Target, an HD domain-containing protein from the Parcubacteria group: MTLQDLFAFGSNMTLSAKSFCVKIHIMDHLENLKKKVSDLYLSKNDTRDSWADWLYENHIFLVADKAGELADKYGANRELAMASAMLHDIADAVMSRFTELHEEESFKIAKSFLKESNFSDEEIEIIVVDAMKFHSCRDGNIPKTLEGKVVATADAVTHLSSDFFEHAILEKKKDGMTIPEISLWAIPKIDRDFNTKIFFEDVRKEMISYYEKQKALFQ

Starting minibinder: MSRLEALIERVRERIEEVDAEGPSEENEQKKAALERMLSHLQKRKAEGDKDEAVIRFLAHLLEHDI

Folding the sequences together gives this model.
Amino acid sequence: MTLQDLFAFGSNMTLSAKSFCVKIHIMDHLENLKKKVSDLYLSKNDTRDSWADWLYENHIFLVADKAGELADKYGANRELAMASAMLHDIADAVMSRFTELHEEESFKIAKSFLKESNFSDEEIEIIVVDAMKFHSCRDGNIPKTLEGKVVATADAVTHLSSDFFEHAILEKKKDGMTIPEISLWAIPKIDRDFNTKIFFEDVRKEMISYYEKQKALFQ
Amino acid sequence: MSRLEALIERVRERIEEVDAEGPSEENEQKKAALERMLSHLQKRKAEGDKDEAVIRFLAHLLEHDI
Repeated sequence: MTLQDLFAFGSNMTLSAKSFCVKIHIMDHLENLKKKVSDLYLSKNDTRDSWADWLYENHIFLVADKAGELADKYGANRELAMASAMLHDIADAVMSRFTELHEEESFKIAKSFLKESNFSDEEIEIIVVDAMKFHSCRDGNIPKTLEGKVVATADAVTHLSSDFFEHAILEKKKDGMTIPEISLWAIPKIDRDFNTKIFFEDVRKEMISYYEKQKALFQ
Repeated sequence: MSRLEALIERVRERIEEVDAEGPSEENEQKKAALERMLSHLQKRKAEGDKDEAVIRFLAHLLEHDI
């Protein structure tokens, strides 16, 4: 039974039933987006980084779940925060992260997937032009919306509190890099995650010991 | 000139650019990272190690993250 069928047959539906139908509709947008993200990663691509499968299995949806949790806690739009988190590095599915076109391709893929998942132009603007564009918080370019700040925080927290950097070491060693070379990438990223990308002081305080632990991997 | 040699020269140029901007905590950190990168590239050159994937990664890092 579709949502339209439910509304057609339930013209005198109770308030509880109408609230349930609205929740199903909202979940359909985000679930459709999640399916598109998953399908892109599962299609495999020989030109992407070898760790992209790990990122799909262990990172991108963990960031989305954290973004949803933070959105609820700090009053941001949960759907927009979770959508932004799923998409923020989506070009990883189709190319190396260190390709010049990675950001531009991420925006292109995200706009397409969001439109096909029935997000409005206003929602797409928040997701792509603020949350995705500024999630890395480089050179003073930080998110302007609460949703963007939630996503940047969720991304940083997930890096600091998981095995992300331990796994990055494993994968980059397979590529022939040494720990000192990996640290040239990792240490500035860990510092930016902790010092710049966390927008809620309670959250940043919780990350202090994780921050020190991640830095210690590169000593 | 090889890709590795070109990257070494580009790192030296970036160090000079950072020096020309003057002292600051940010610039001291950038210079330290650039000097570490230079040291590792010179070591790879001395050992004859021209791994193209590593060189491409470090070149991208130089232009976009440091």

All structures and outcomes here are computed predictions, not verified by measurement.

## Step 1: Phe57Val and His60Ile

Q: Which is predicted to bind more tightly, the starting binder or its Phe57Val, His60Ile variant?

A: The starting binder, by far, so it remains the incumbent, the best design so far. On its third helix, Phe57 lies against the target's Phe98, Met177 and Trp185, while His60 touches target Phe98 and hydrogen-bonds to its backbone. The variant has no reliable modelled placement. Replacing both rings with branched aliphatic groups may leave this hydrophobic patch poorly covered.

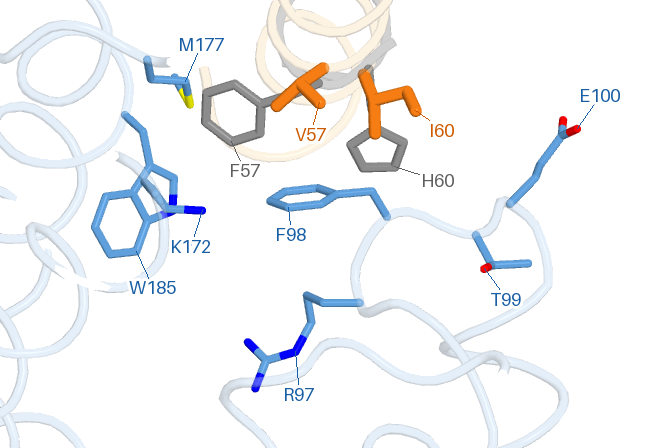
Phe57Val and His60Ile near target Phe98, Met177 and Trp185, with old side chains gray, new ones orange and target residues blue. Each close-up shows one of several predicted models, with close polar atoms joined by dashes; only those that persist from model to model count as bonds in the text.

## Step 2: His60Trp and Leu61Val

Q: Up, down or flat: predicted binding after His60Trp and Leu61Val?

A: Sharply up, and this becomes the incumbent. Trp60 gives up the backbone hydrogen bond but spans target Phe98 and Thr99. Val61 keeps leucine's contacts with target Leu184 and Trp185. Binder Phe57 now reaches target Ile182, and binder Leu58 meets target Glu181. A broader ring beside a smaller neighbour may seat the helix better, though their contributions cannot be separated.

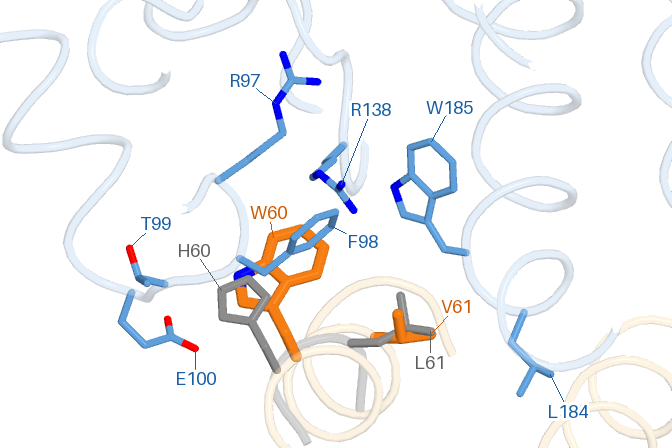
His60Trp and Leu61Val with target Phe98, Thr99, Leu184 and Trp185.

## Step 3: Arg36Thr and Trp60Tyr

Q: How does the Arg36Thr, Trp60Tyr variant fare against the incumbent?

A: It is predicted to fare better, and both mutations are kept. On the second helix, Arg36 only grazes target Leu184, whereas Thr36 rests against it. A compact side chain with a methyl group plausibly suits that leucine better than a long, charged one. Tyr60 covers target Phe98 and Thr99 as tryptophan does.

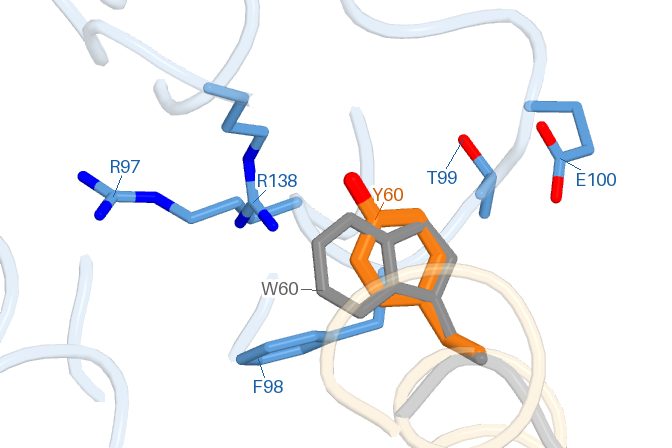
Trp60Tyr beside target Phe98 and Thr99.

## Step 4: Val54Trp and Phe57Arg

Q: How would you characterise the impact of Val54Trp and Phe57Arg on the bound state?

A: The modelled complex is greatly destabilised, and the pair is dropped. In the incumbent, Val54 fits against target Gly176 and Met177, and Phe57 nestles among target Phe98, Lys172, Met177, Ile182 and Trp185. The variant cannot be placed with confidence. Tryptophan may crowd the target's loop, or arginine may bury a positive charge near its lysine.

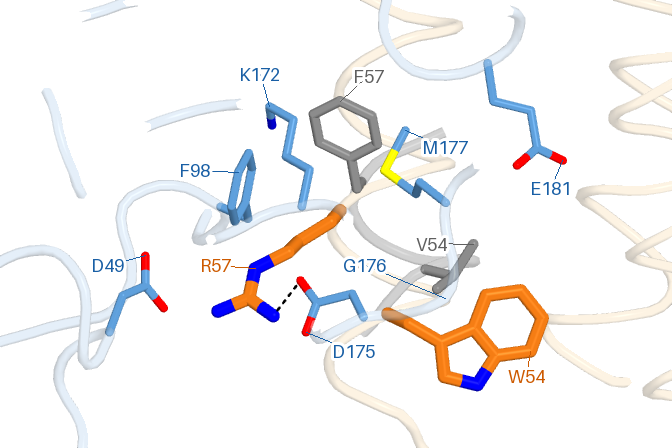
Val54Trp and Phe57Arg near target Phe98, Lys172, Gly176 and Met177.

## Step 5: Asp51His and Ala53Trp

Q: Hypothetically, would Asp51His and Ala53Trp make this binder better or worse?

A: Neither, by prediction, so the incumbent stays. In the loop before the third helix, His51 brushes target Asp175 as lightly as aspartate does. Trp53 leans on target Asp175 and Met177, which alanine scarcely reaches, but binder Val54 loses target Gly176. Bulk seems tolerated here without being rewarded.

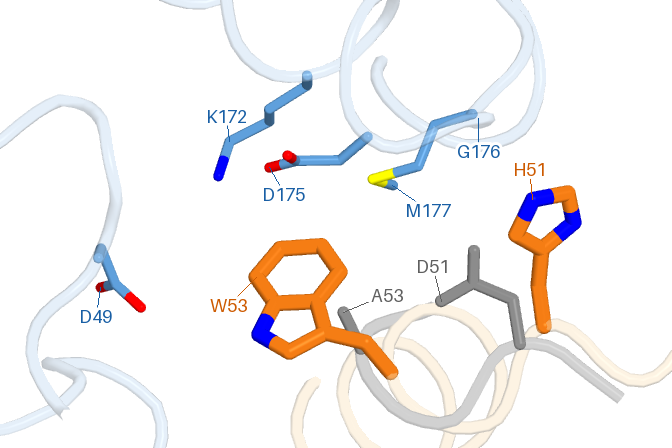
Asp51His and Ala53Trp near target Asp175 and Met177.

## Step 6: Lys50Glu and Leu58Lys

Q: Which is expected to bind more tightly, the Lys50Glu, Leu58Lys variant or the incumbent?

A: The incumbent, by a wide margin. Loop position 50 has no lasting target contact either way. Lys58 keeps leucine's contact with target Glu181 and adds a hydrogen bond to its backbone, while binder Arg56 meets target Phe98. However, binder Thr36, Val54 and Tyr60 lose target Leu184, Gly176 and Thr99, respectively. Accommodating the lysine may disturb packing across both helices, although the charge reversal at 50 could also matter.

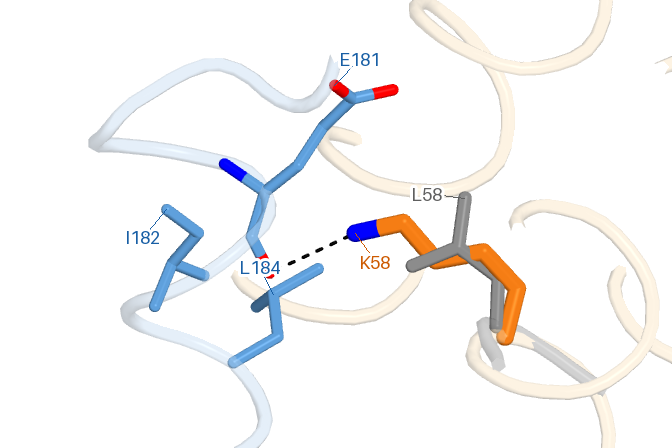
Leu58Lys beside target Glu181, Ile182 and Leu184.

## Step 7: Thr36Ser and Arg44Ile

Q: Up, down or flat: computed binding after Thr36Ser and Arg44Ile?

A: Down, and neither is kept. Arg44, on the second helix, forms a salt bridge with target Glu181 and a hydrogen bond to the backbone of target Gly176. Isoleucine can make neither. Ser36 touches target Pro180 instead of Leu184, and binder Met37 loses that leucine while binder Ala33 picks it up. The helix appears to slide, perhaps for lack of its arginine anchor.

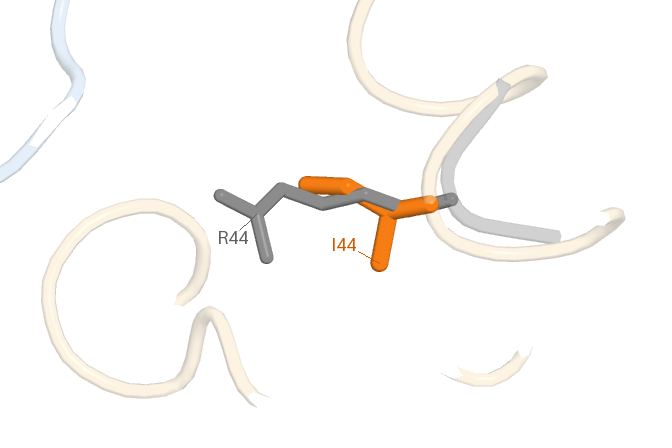
Arg44Ile, with the old binder overlaid on the new pose and no target residue near enough to draw.

## Step 8: Ala6Gln and Tyr60Trp

Q: How does the Ala6Gln, Tyr60Trp variant compare with the incumbent?

A: It fares about equally in the prediction and is not adopted. Position 6, on the first helix, makes no steady contact as either residue. Trp60 covers target Phe98 and Thr99 just as tyrosine does. The rings look interchangeable, which suggests that Arg36Thr supplied the gain in step 3.

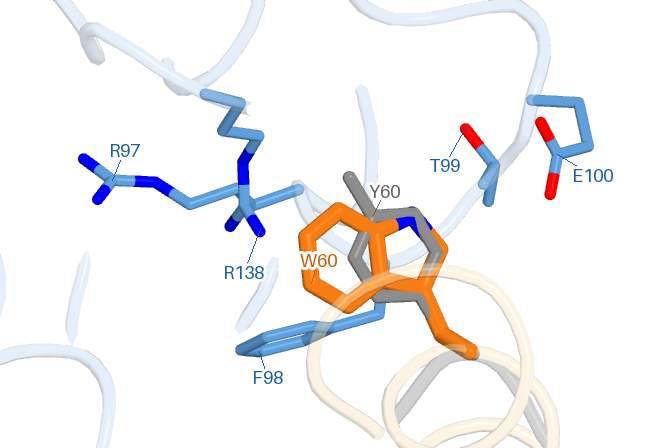
Tyr60Trp beside target Phe98 and Thr99.

## Step 9: Arg44Ser and Arg56Asp

Q: What do Arg44Ser and Arg56Asp do to the bound state?

A: They are predicted to destabilise it greatly, so the incumbent stands. Ser44 lacks arginine's reach and charge, and loses target Gly176 and Glu181. Arg56 only skims target Ser96, Phe98 and Thr99, and Asp56 skims just Phe98. Binder Thr36 and Met37 leave target Leu184, and binder His40 trades target Pro180 for a hydrogen bond to Glu181. This resembles step 7, again implicating the missing Arg44.

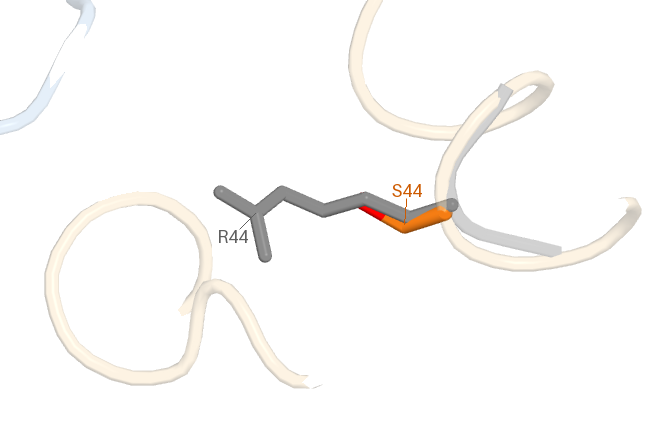
Arg44Ser, with the old binder superimposed on the new pose and no target residue close enough to show.

## Step 10: Met37Lys and His40Arg

Q: Would Met37Lys and His40Arg make predicted binding better or worse?

A: Much worse, and both are discarded. In the incumbent's second helix, Met37 lies against target Leu184, and His40 against target Pro180 and Glu181. No dependable bound arrangement emerges for the variant. Despite the nearby glutamate, long, charged side chains probably suit the leucine and proline surfaces poorly.

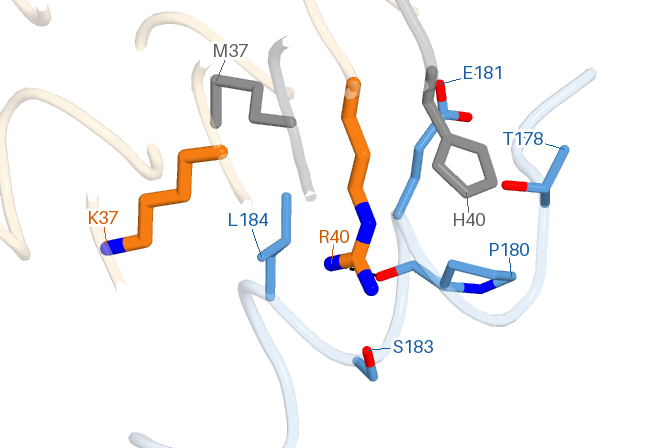
Met37Lys and His40Arg near target Pro180, Glu181 and Leu184.

## Step 11: Asp51Asn and Arg56Gln

Q: Compare the Asp51Asn, Arg56Gln variant with the incumbent: which is predicted to bind more tightly?

A: The variant, which becomes the incumbent. Glancing contacts turn into hydrogen bonds, from Asn51 to the backbone of target Asp175 and from Gln56 to target Ser96, although binder Val54 loses target Gly176. Neutral amides can both donate and accept hydrogen bonds, which may suit these target loops. Either mutation, or both, could supply the gain.

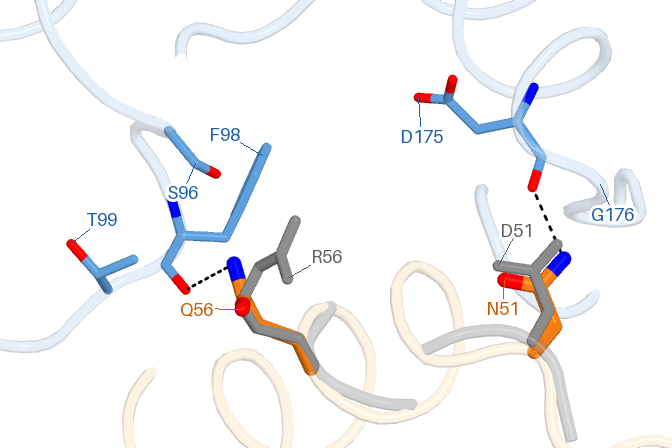
Asp51Asn and Arg56Gln with target Ser96 and Asp175.

## Step 12: Arg44Gln and Asp65Gln

Q: Up, down or flat: modelled binding after Arg44Gln and Asp65Gln?

A: Far down, so neither is retained. Gln44 loses arginine's hold on target Gly176 and Glu181, and binder Thr36, Met37 and His40 again shed packing contacts. Near the binder's C-terminus, Asp65 forms salt bridges with target Arg138 and Arg192 and touches target Pro188. Gln65 keeps those partners and adds target Trp185, but hydrogen bonds replace the salt bridges. Losing charge pairing at both sites probably outweighs the additions.

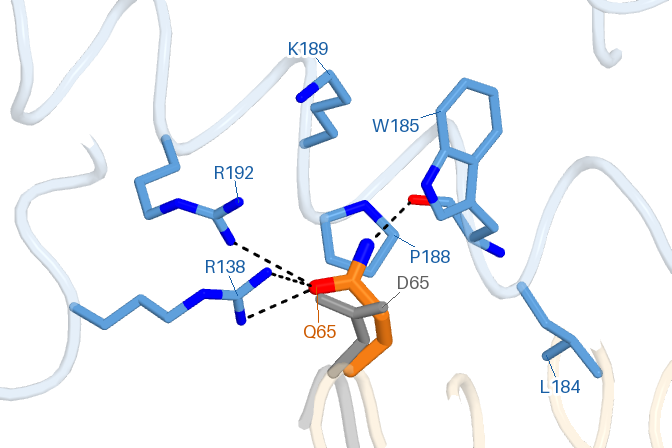
Asp65Gln among target Arg138, Trp185, Pro188 and Arg192.

## Step 13: Arg44Tyr and Asp65Ile

Q: How does the Arg44Tyr, Asp65Ile variant fare against the incumbent?

A: It is predicted to fare worse and is set aside. Tyr44 touches and hydrogen-bonds to target Glu181, but loses the salt bridge and target Gly176. Ile65 lies against target Trp185 and Pro188 without engaging the arginines. The decline is smaller than in step 12, perhaps because tyrosine still reaches the glutamate and the second helix keeps its packing.

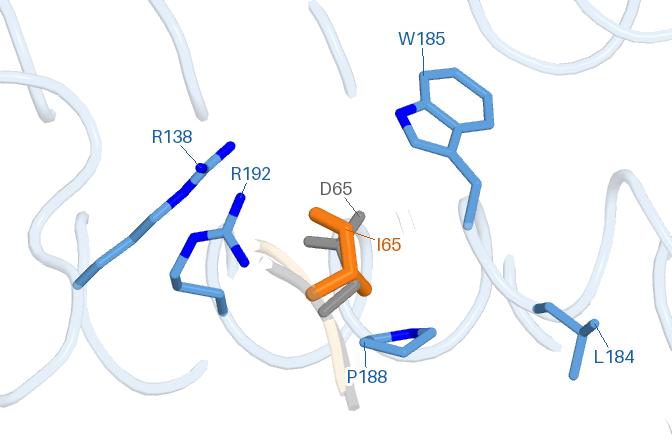
Asp65Ile near target Arg138, Trp185, Pro188 and Arg192.

## Step 14: Ala53Lys and Tyr60Trp

Q: How would you characterise the effect of Ala53Lys and Tyr60Trp on the bound state?

A: Its predicted stability is essentially unaltered, and the incumbent stays. Lys53 forms a salt bridge with target Asp175, which alanine hardly touches. Trp60 again matches tyrosine's contacts with target Phe98 and Thr99. The new charge pair may barely repay the cost of displacing water and restraining a flexible lysine.

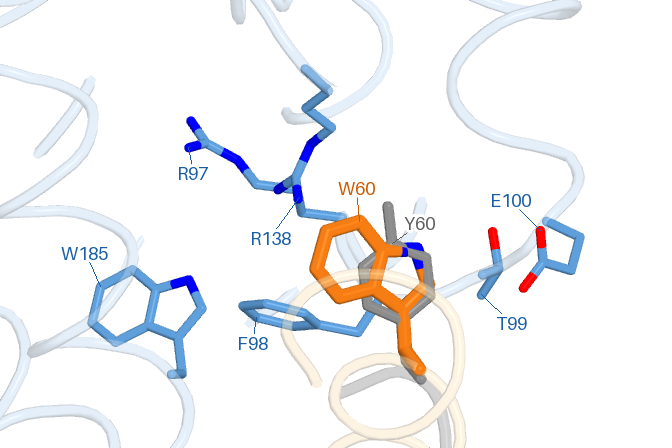
Tyr60Trp near target Phe98, Thr99 and Glu100.

## Step 15: Arg44Gln and Asn51Lys

Q: Hypothetically, would Arg44Gln and Asn51Lys help or hurt binding?

A: They are expected to hurt it badly, and are dropped. Lys51 keeps the hydrogen bond to target Asp175's backbone and adds one to that of target Lys174. Gln44 again has no steady partner, while binder Thr36 loses target Leu184 and binder His40 loses target Pro180. Arg44Gln, shared with step 12, is the likelier cause.

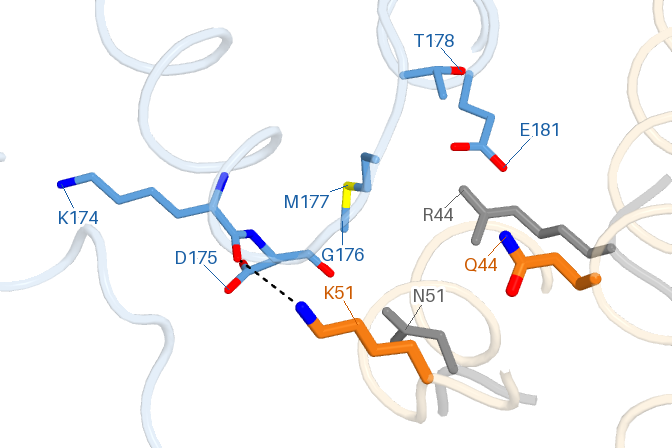
Arg44Gln and Asn51Lys near target Lys174, Asp175, Gly176 and Glu181.

## Step 16: Ala33Met and Asp65Glu

Q: Which is predicted to bind more tightly, the incumbent or the Ala33Met, Asp65Glu variant?

A: Neither; they look equivalent, so the incumbent remains. On the second helix, Met33 reaches target Leu184 and Pro188, where alanine only brushes the leucine. Glu65 preserves the salt bridges to target Arg138 and Arg192, suggesting that either acid serves. Binder Tyr60 loses target Thr99, possibly offsetting the added packing.

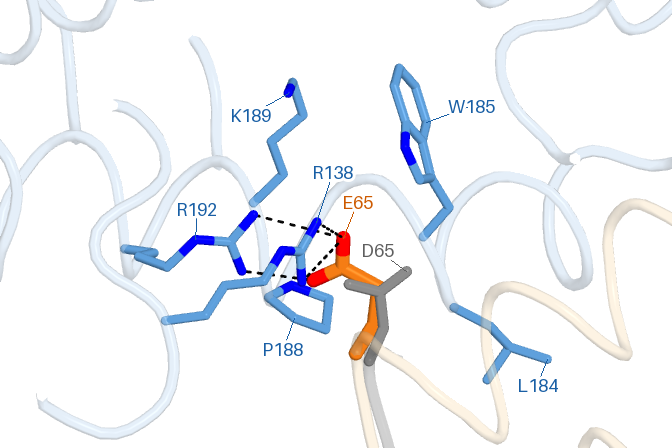
Asp65Glu with target Arg138, Pro188 and Arg192.

## Step 17: Ala33Met and Phe57Gln

Q: Up, down or flat: predicted binding after Ala33Met and Phe57Gln?

A: Flat, and the pair is not adopted. Met33 again meets target Leu184 and Pro188. Gln57 keeps target Phe98 and Met177, loses Ile182 and Trp185, and hydrogen-bonds to target Lys172 and Asp175. Binder Gln56 loses its bond to target Ser96. The ring is therefore dispensable in this pairing, perhaps because a neutral amide can satisfy the site's polar edge.

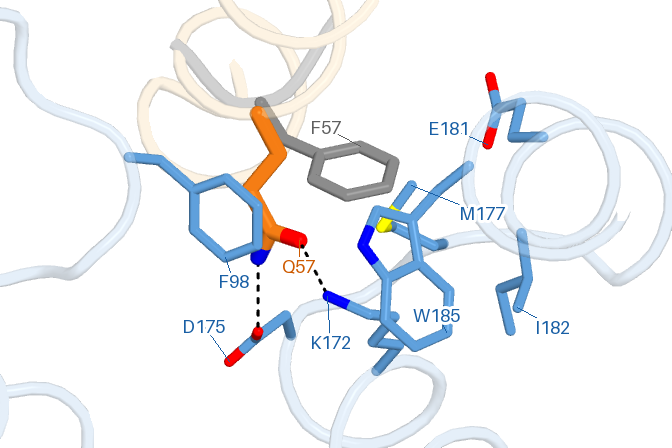
Phe57Gln among target Phe98, Lys172, Asp175 and Met177.

## What this target wants

The best design comes from step 11 and carries Arg36Thr, Asp51Asn, Arg56Gln, His60Tyr and Leu61Val. It is predicted to bind far better than the start, with a confidently modelled interface.

Its sequence: MSRLEALIERVRERIEEVDAEGPSEENEQKKAALETMLSHLQKRKAEGDKNEAVIQFLAYVLEHDI

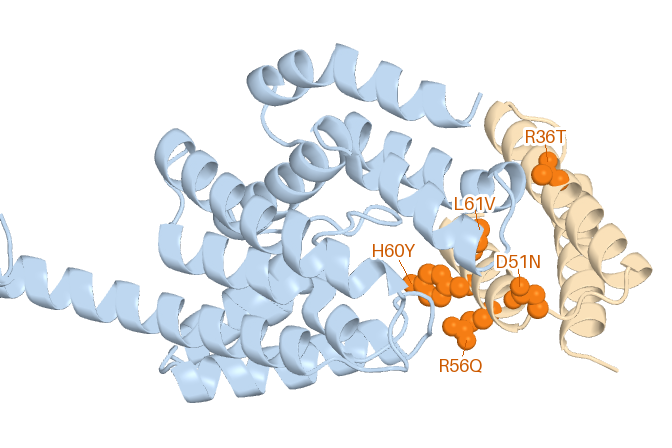
The final complex, with the target pale blue, the binder pale orange and side chains that differ from the start as orange spheres.

Because mutations come in pairs, preferences at single positions are inferences. On the binder's second helix, the predictions favor Thr36 and Met37 against target Leu184, His40 against target Pro180 and Glu181, and especially Arg44 bridging target Glu181 and the Gly176 backbone. Every variant lacking that arginine does worse.

On the third helix, they favor compact Val54 by target Met177, Leu58 by target Glu181, and Val61 by target Leu184 and Trp185. Position 57 suits phenylalanine, with glutamine tolerated, and 60 suits tyrosine or tryptophan over target Phe98 and Thr99. Around this core, they favor amides at binder positions 51 and 56 for target Asp175 and Ser96, and an acid at 65 for target Arg138 and Arg192. Binder His64 contacts target Glu100 but is untested.

The predictions discourage positive charges at binder positions 37, 40, 57 and 58, great bulk at 54, and swapping both rings at 57 and 60 for branched aliphatic groups. Extra contacts from 33 or 53 bring no evident reward.